# Reading an antibody interface on CriR

The surface this antibody covers on CriR, a transcriptional regulator from Enterobacterales, comprises a helix face, the following loop and an exposed strand edge. Charged side chains lie among hydrophobic patches, and the strand offers backbone hydrogen bonds.

Target sequence: MTEPLTLLIVEDETLLAEMHAEYIRHIPGFKQIWLAGNLAQARMMIDRFKPGLILLDNYLPDGKGITLLHELMQSRYPGGVVFTTAASDMETVAEAVT

Starting antibody Fv: VH: QVQLQESGPGLVKPSETLSLTCTVSGGSISRRLISWGWIRQPPGKGLEWIGSIFSSGLANYNPSLKSRVTISVDTSKNQFSLKMNSMTAADTAVYYCARLRPLQLQPGEIDWGDYFDYWGQGTLVTVSS VL: QSALTQPPSVSGAPGQRVAISCTGSSANIEDLDSVHWYQQLPRTAPKLLIYGNDKRASGVPDRFSGSQSGTSASLVITGLQPEDEADYFCQSLDDSVNATVFGTGTKVTVL

Predicted starting complex, target first:
Amino acid sequence: MTEPLTLLIVEDETLLAEMHAEYIRHIPGFKQIWLAGNLAQARMMIDRFKPGLILLDNYLPDGKGITLLHELMQSRYPGGVVFTTAASDMETVAEAVT
Amino acid sequence: QVQLQESGPGLVKPSETLSLTCTVSGGSISRRLISWGWIRQPPGKGLEWIGSIFSSGLANYNPSLKSRVTISVDTSKNQFSLKMNSMTAADTAVYYCARLRPLQLQPGEIDWGDYFDYWGQGTLVTVSS
Amino acid sequence: QSALTQPPSVSGAPGQRVAISCTGSSANIEDLDSVHWYQQLPRTAPKLLIYGNDKRASGVPDRFSGSQSGTSASLVITGLQPEDEADYFCQSLDDSVNATVFGTGTKVTVL
């Protein structure tokens, strides 16, 4: 790992977002985690902080995460995006960043 | 106010296993993003982190000790525990339990670099043949 | 194995200023937004003093301050008082192995 990663978790369930954060903190190389509970917050945080990795849930209070995923793909966002649907997806995230 | 208290034997024979328990009162061990750690201090020497655990059971260990250390949590008793195998005279120390908090500089942010905000009073463990 | 390096001791008369350095022996301090400081009075457990480089824990007088620059961090005590005689430890994270590391410790003596 040549550079520490900044992670954005987009998840409206606070407990689940925190469980994701706990799991990721076992993986060396991450420096910061940001938590966003909705798409509006996520878009603002992506704009301001340019996270290297985004964990994106589909079902959010203000819309579907797939719309944000499409926006990021169209803009060729340089960070990684992982679309999450369950807690078990964190093992996939761990593999992807190692 | 959260309080931590170590319990266990003060004397361990060489090659045997140390077993310590930390009882948490005045707060729940199950709080998210809080972890619970063990630290030791040989007499007249500095502090050495042994490991820490979340209430979920996810644990992290000092690489130099990892092969012989297990930390566990019992949420029903509001306790967490340390087992350390193959004790030697070099393991004689005061053993502390402590609570770790993540650094949070602003809402919605979790930074690496947990810090220890509450400590137990410590228990001396002597390894003597 | 790796520890953060601190001077073994510093001393000052009451009212004076003392500073304690904390320097990484590897890359563990070079990303330094997370240096913490602990005070250990004689025969007691350590107590949180400064967290996040420069934030004072609850109840800590403002004569204690912390800072971080480059590869080192510093704890400064101004207006030194007899009750400040203690051991002081810095603490950070070795990010390469996700391990907590403590400094070697500094004894502050009040003359």

All structures and binding outcomes here are computer predictions, not measurements. H: and L: mark the antibody's heavy and light chains, each numbered sequentially; unprefixed residues belong to the target. Each candidate is compared with the parent, the best design so far.

## Candidate 1

Does predicted binding go up, down or stay flat with H:serine 56 to leucine, H:glycine 108 to tyrosine, H:glutamate 109 to aspartate and H:glycine 113 to tyrosine?

Down, the prediction says, with no reliable pose. In the parent's CDR-H3, H:Gly108 pairs backbones with Leu35, while H:Glu109 hydrogen-bonds to Gln32 and lies against Trp34. Replacing flexible glycines and shortening the acid may disturb this pairing. H:Ser56 only grazes Glu22, and H:Gly113 has no lasting contact.

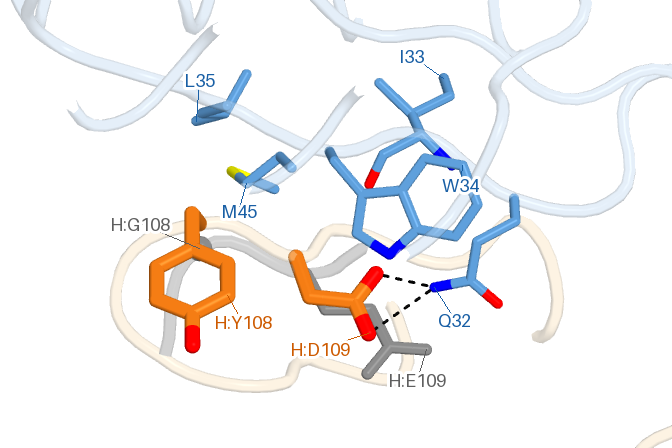
H:glycine 108 to tyrosine and H:glutamate 109 to aspartate near Gln32, Trp34 and Leu35, with old side chains gray, new ones orange and target residues blue. Each close-up shows one of several predicted models, with close polar atoms joined by dashes; a bond that most other predictions lack is treated as absent in the text.

## Candidate 2

Would you keep or drop H:phenylalanine 54 to isoleucine with H:serine 56 to valine?

Drop them; predicted binding suffers and placement becomes uncertain. Both sit in CDR-H2, where H:Phe54 rests against Glu22. A branched side chain may not reproduce the ring's broad contact, though valine could also be responsible.

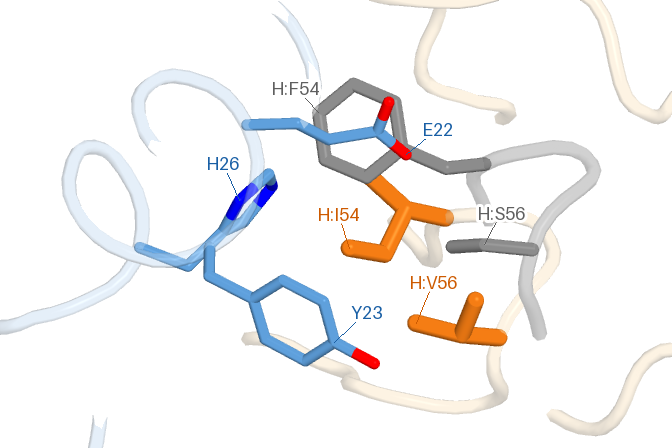
H:phenylalanine 54 to isoleucine and H:serine 56 to valine near Glu22, Tyr23 and His26.

## Candidate 3

Is the antibody expected to bind better or worse after H:serine 56 to aspartate and H:proline 102 to histidine?

Worse, apparently: the model finds no convincing arrangement. Aspartate brings negative charge toward Glu22, while losing H:Pro102, which brushes Arg25, may loosen CDR-H3.

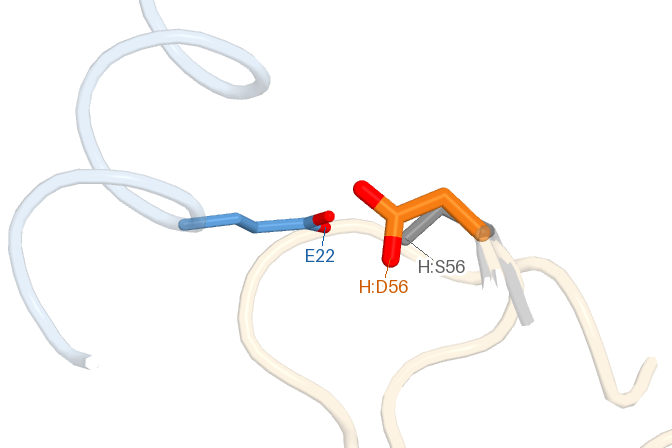
H:serine 56 to aspartate beside Glu22, overlaid on the parent's pose.

## Candidate 4

Which is predicted to bind more tightly, the parent or a candidate with H:glycine 108 to glutamate, H:aspartate 114 to phenylalanine, L:aspartate 31 to glutamate and L:aspartate 95 to glutamate?

The parent is; the candidate has no dependable pose. Phenylalanine cannot preserve H:Asp114's salt bridge to Arg25, and the strand-pairing glycine changes too. Both light-chain aspartates only skim the target's loop region.

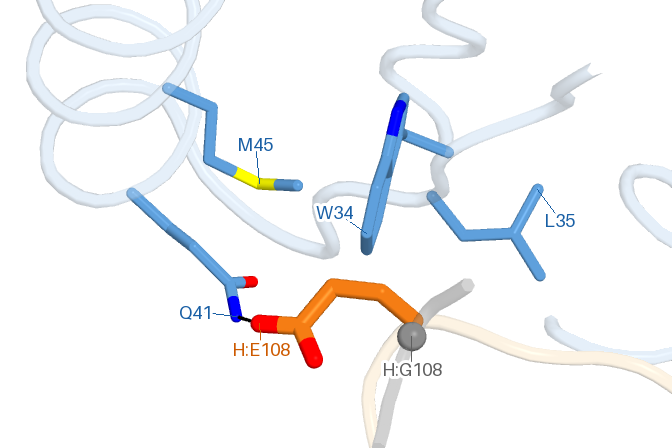
H:glycine 108 to glutamate near Trp34, Leu35 and Met45.

## Candidate 5

Up, down or flat: what follows H:arginine 32 to tryptophan, H:leucine 33 to glycine, H:glutamine 106 to leucine and H:aspartate 111 to glutamate?

Modelled binding goes down, without a clear pose. In CDR-H1, H:Arg32 forms a salt bridge with Glu22 and H:Leu33 leans on Glu18; losing that charge and bulk plausibly weakens the hold on the helix. H:Gln106's packing on Trp34 and H:Asp111's bond to Gln32 are also at risk.

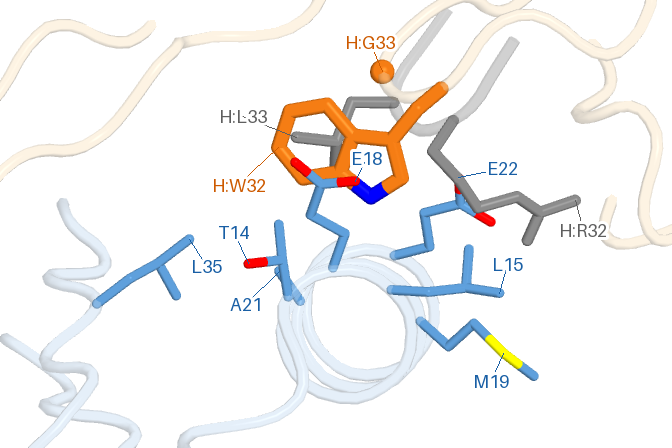
H:arginine 32 to tryptophan and H:leucine 33 to glycine near Leu15, Glu18 and Glu22, on the parent's pose.

## Candidate 6

Are H:serine 56 to glutamate and H:isoleucine 110 to phenylalanine worth keeping?

No; expected binding falls and the docking is unresolved. H:Ile110 pairs backbones with Ile33 and nestles against Arg25 and Leu35, where a ring may be too bulky. Alternatively, the new glutamate may repel Glu22.

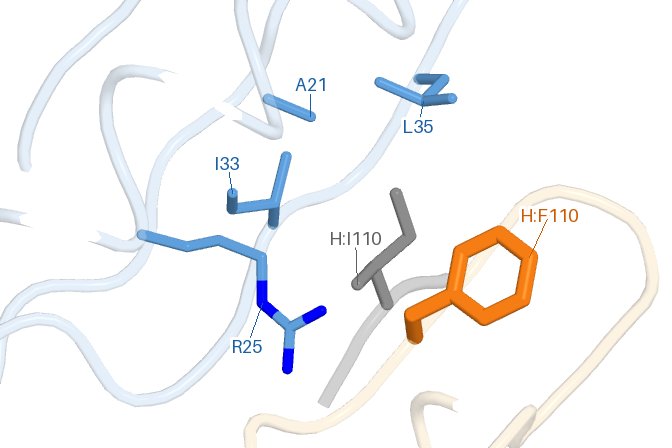
H:isoleucine 110 to phenylalanine near Arg25, Ile33 and Leu35, on the parent's pose.

## Candidate 7

Is modelled binding better or worse after H:aspartate 111 to asparagine and L:asparagine 98 to tyrosine?

Better, in the prediction, so this becomes the parent. Position H:111 trades its hydrogen bond to Gln32 for one from its backbone to Arg25. In CDR-L3, tyrosine retains the contact with Pro28 and bonds to the backbone of Phe30 instead of Arg25. Aromatic rings suit proline surfaces, but either replacement could supply the gain.

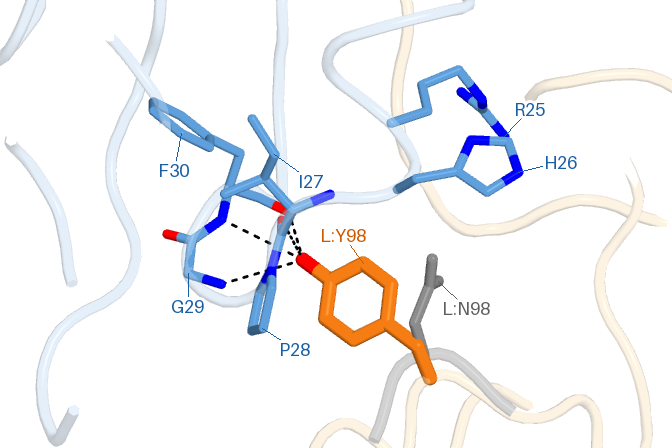
L:asparagine 98 to tyrosine near Arg25, Pro28 and Phe30.

## Candidate 8

Compare the parent with H:glutamate 109 to valine, H:asparagine 111 to serine, L:aspartate 95 to leucine and L:tyrosine 98 to asparagine: which is expected to bind more tightly?

The parent, by a wide predicted margin; the candidate cannot be placed reliably. L:Asp95 now forms a salt bridge with Lys31, which leucine cannot do. Valine likewise cannot hydrogen-bond to Gln32, and both newly adopted residues are replaced.

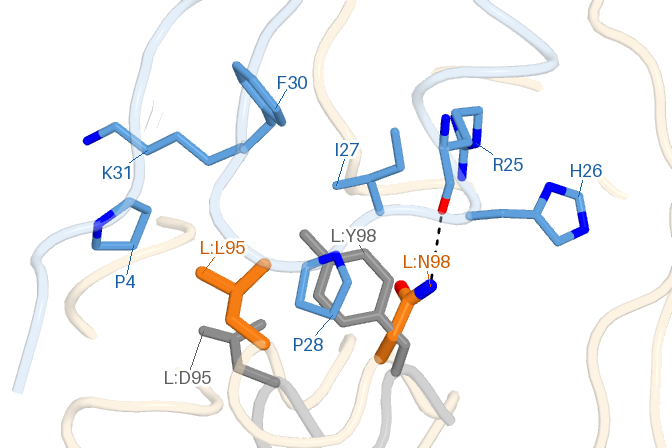
L:tyrosine 98 to asparagine and L:aspartate 95 to leucine near Pro28, Phe30 and Lys31.

## Candidate 9

Do H:leucine 33 to arginine and L:aspartate 33 to glutamate send predicted binding up, down or nowhere?

Sharply down, as computed, leaving no credible pose. H:Leu33 fits against Glu18, Ala21 and Glu22, where arginine may be too long despite the acidic neighbors. In CDR-L1, glutamate preserves charge but may misalign L:Asp33's salt bridge to Lys31.

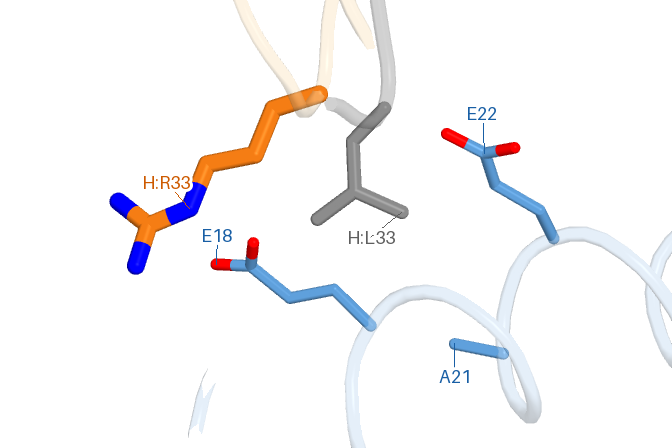
H:leucine 33 to arginine near Glu18, Ala21 and Glu22, on the parent's pose.

## Candidate 10

Would you keep H:leucine 33 to aspartate, H:leucine 58 to isoleucine, H:asparagine 60 to leucine and H:aspartate 114 to histidine?

Drop them; predicted binding suffers badly and the pose is doubtful. Aspartate puts an acid beside Glu18 and Glu22, while histidine removes the acid facing Arg25. In CDR-H2, H:Leu58's fit against Tyr23 and His26 may also change; H:Asn60 scarcely reaches His26.

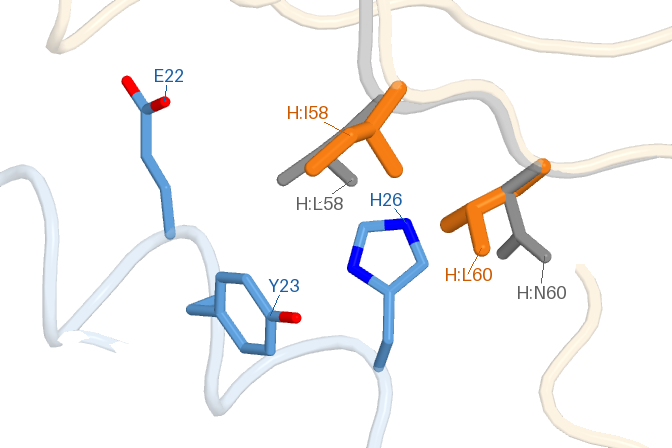
H:leucine 58 to isoleucine and H:asparagine 60 to leucine near Tyr23 and His26, on the parent's pose.

## Candidate 11

Would computed binding be better or worse after L:aspartate 33 to tyrosine and L:tyrosine 98 to aspartate?

Much worse, apparently, with no settled pose in the model. The exchange removes an acid from Lys31 and a ring from Pro28, suggesting that location matters even when composition stays the same.

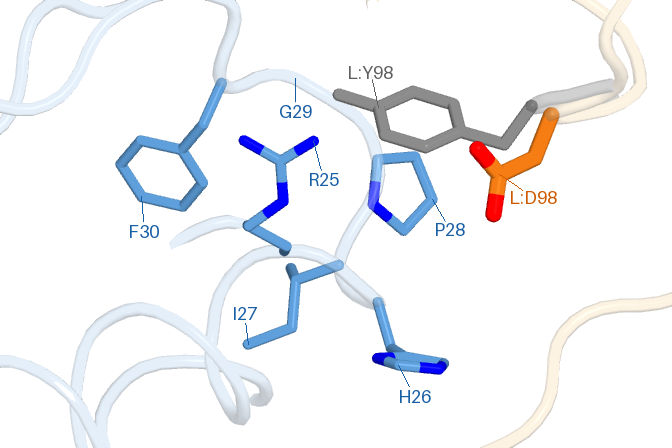
L:tyrosine 98 to aspartate near Pro28 and Phe30, on the parent's pose.

## Candidate 12

Which is predicted to bind more tightly, the parent or a candidate with H:arginine 32 to glutamate, H:phenylalanine 54 to isoleucine, H:glycine 108 to proline and H:aspartate 114 to tyrosine?

The prediction strongly favors the parent and cannot position the candidate securely. The salt bridges to Glu22 and Arg25 both lose their partners, and the ring against Glu22 and His26 disappears. Proline also lacks the backbone NH often used in strand pairing.

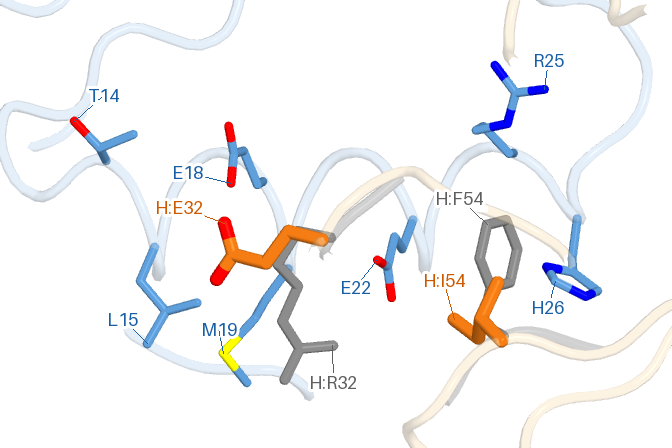
H:arginine 32 to glutamate and H:phenylalanine 54 to isoleucine near Glu18, Glu22 and His26, on the parent's pose.

## Candidate 13

Up, down or flat: how do H:glutamine 106 to glutamate, L:leucine 32 to threonine, L:serine 34 to proline and L:leucine 93 to threonine affect modelled binding?

Up, by prediction, and all four carry forward. Glutamate still lies against Trp34 and adds a salt bridge to Arg48, a plausible but untested source of the gain. The light-chain positions previously lacked stable contacts; now only L:Thr32 grazes Lys31. Elsewhere, H:Asn60 gains a hydrogen bond to His26, while H:Trp112 loses its Phe30 contact and its bond to Arg25's backbone.

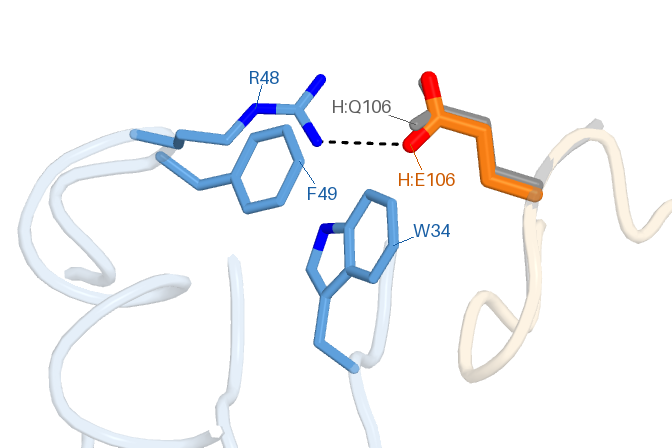
H:glutamine 106 to glutamate near Trp34 and Arg48.

## Candidate 14

Keep or drop H:arginine 32 to valine, H:proline 107 to threonine, H:glycine 108 to threonine and H:glutamate 109 to aspartate?

Drop them; computed binding falls steeply, with no trustworthy pose. Valine offers neither arginine's charge for Glu22 nor its reach across Leu15, Glu18 and Met19. The other replacements may reshape the CDR-H3 stretch beside Gln32, Trp34 and Leu35.

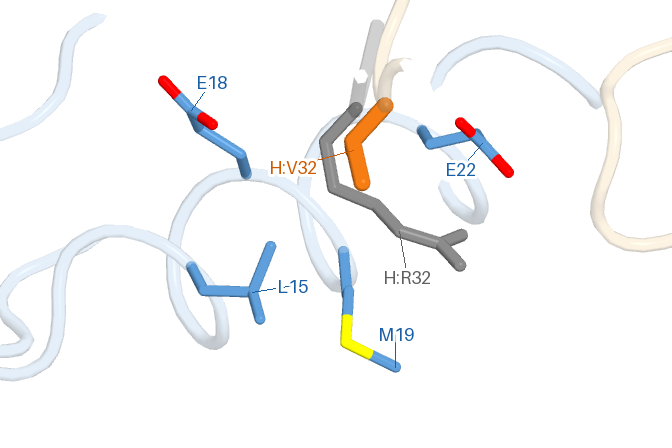
H:arginine 32 to valine near Leu15, Glu18, Met19 and Glu22.

## Candidate 15

Better or worse: H:leucine 33 to asparagine, H:isoleucine 110 to phenylalanine, H:asparagine 111 to glutamate and L:threonine 32 to tryptophan?

Far worse in the model, and the docking is uncertain. Asparagine makes a hydrophobic helix contact polar, and glutamate restores a negative charge at H:111. The rings may crowd Ile33 and Leu35 on one side and Lys31 on the other.

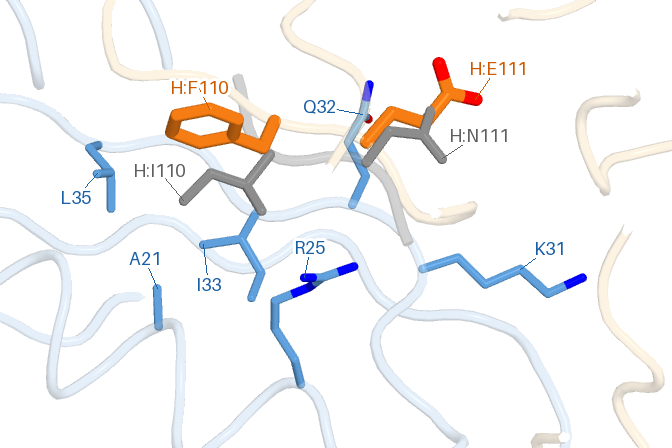
H:isoleucine 110 to phenylalanine and H:asparagine 111 to glutamate near Arg25, Gln32 and Leu35, on the parent's pose.

## Candidate 16

Compare the parent with H:leucine 33 to valine plus L:aspartate 33 to glutamate: which is expected to bind more tightly?

The parent is, by far; no firm pose emerges for the candidate. Valine may fall short of Glu18 and Glu22. However, candidate 9 shares the longer acid facing Lys31, which could explain both results.

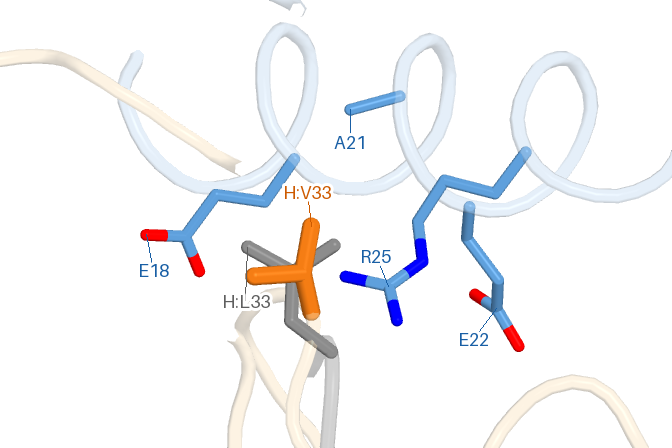
H:leucine 33 to valine near Glu18, Ala21 and Glu22.

## Candidate 17

Does predicted binding go up, down or stay flat with H:phenylalanine 116 to isoleucine and L:threonine 100 to valine?

Strongly up in the model, making this the parent. Neither position, in CDR-H3 and CDR-L3 respectively, steadily touches the target before or after, so any effect is presumably indirect, perhaps through loop packing.

Arg25 gains a hydrogen bond from H:Ser35 and contact with H:Phe54, and H:Leu58 packs against Tyr23. Meanwhile H:Leu33 loses its packing on Glu22, H:Ile110 its packing on Arg25, and H:Asn60 its bond to His26.

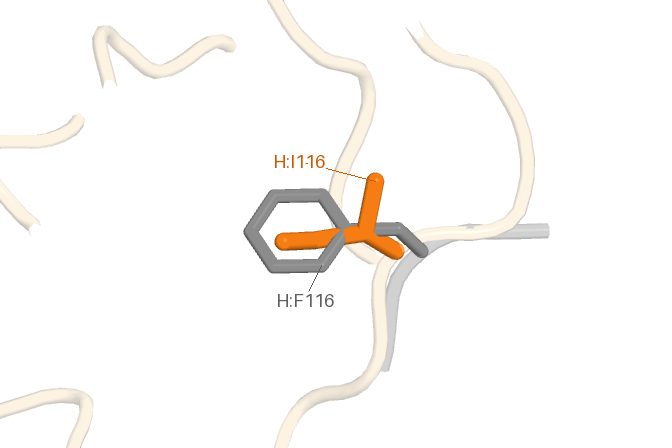
H:phenylalanine 116 to isoleucine, with no target residue close enough to show.

## Candidate 18

Would you keep or drop H:serine 35 to arginine with H:phenylalanine 54 to leucine?

Drop them; predicted binding suffers greatly. In CDR-H1, serine's hydrogen bond to Arg25 gives way to a nearby, probably repulsive, positive charge. Leucine still touches Glu22 but no longer Arg25. H:Asn60 loses a bond to Arg25 and H:Asn111 its contacts with Lys31 and Gln32; renewed packing by H:Leu33 and H:Ile110 apparently cannot compensate.

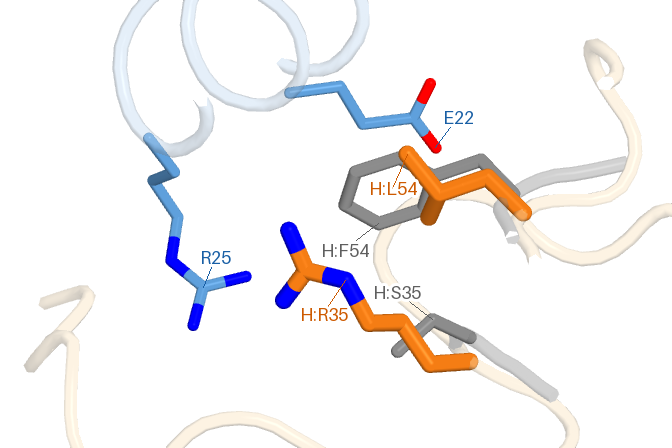
H:phenylalanine 54 to leucine and H:serine 35 to arginine near Glu22 and Arg25.

## What this surface wants

Candidate 17, which also carries the replacements from candidates 7 and 13, is the best design. It has a confidently modelled interface and far better predicted binding than the start.

Final sequence: VH: QVQLQESGPGLVKPSETLSLTCTVSGGSISRRLISWGWIRQPPGKGLEWIGSIFSSGLANYNPSLKSRVTISVDTSKNQFSLKMNSMTAADTAVYYCARLRPLQLEPGEINWGDYIDYWGQGTLVTVSS VL: QSALTQPPSVSGAPGQRVAISCTGSSANIEDTDPVHWYQQLPRTAPKLLIYGNDKRASGVPDRFSGSQSGTSASLVITGLQPEDEADYFCQSTDDSVYAVVFGTGTKVTVL

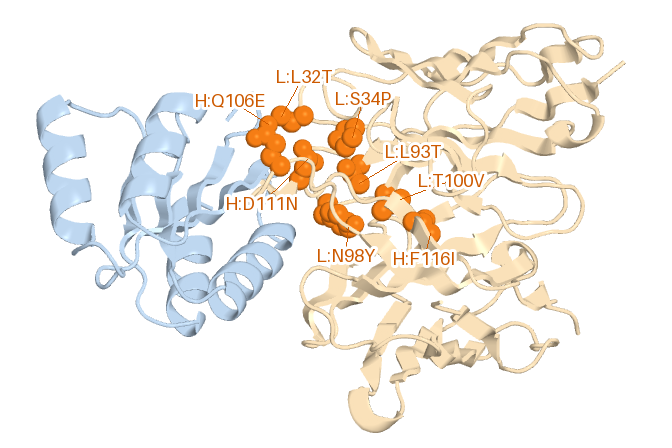
The final complex, with the target pale blue, the antibody pale orange and side chains differing from the start as orange spheres.

Along the helix, the predictions favor positive H:Arg32 opposite Glu22, with hydrophobic support from H:Leu33, H:Phe54 and H:Leu58. Arg25 is best served by acidic H:Asp114, small polar H:Ser35 and H:Asn60, and the rings of H:Phe54, H:Trp112 and L:Tyr98.

Along the strand, they favor backbone pairing by H:Gly108, H:Ile110 and H:Trp112, hydrogen bonds to Gln32 from H:Glu109 and H:Asn111, and acidic H:Glu106 reaching past Trp34 to Arg48. Lys31 takes the short acids L:Asp33 and L:Asp95, plus polar L:Thr93. Behind the interface, aliphatic H:Ile116 and L:Val100 are favored as a pair.

The predictions discourage positive charge beside Arg25, acids beside Glu22, broken salt bridges and added bulk along the paired strand. Because every candidate combines replacements, these preferences remain inferences about each position.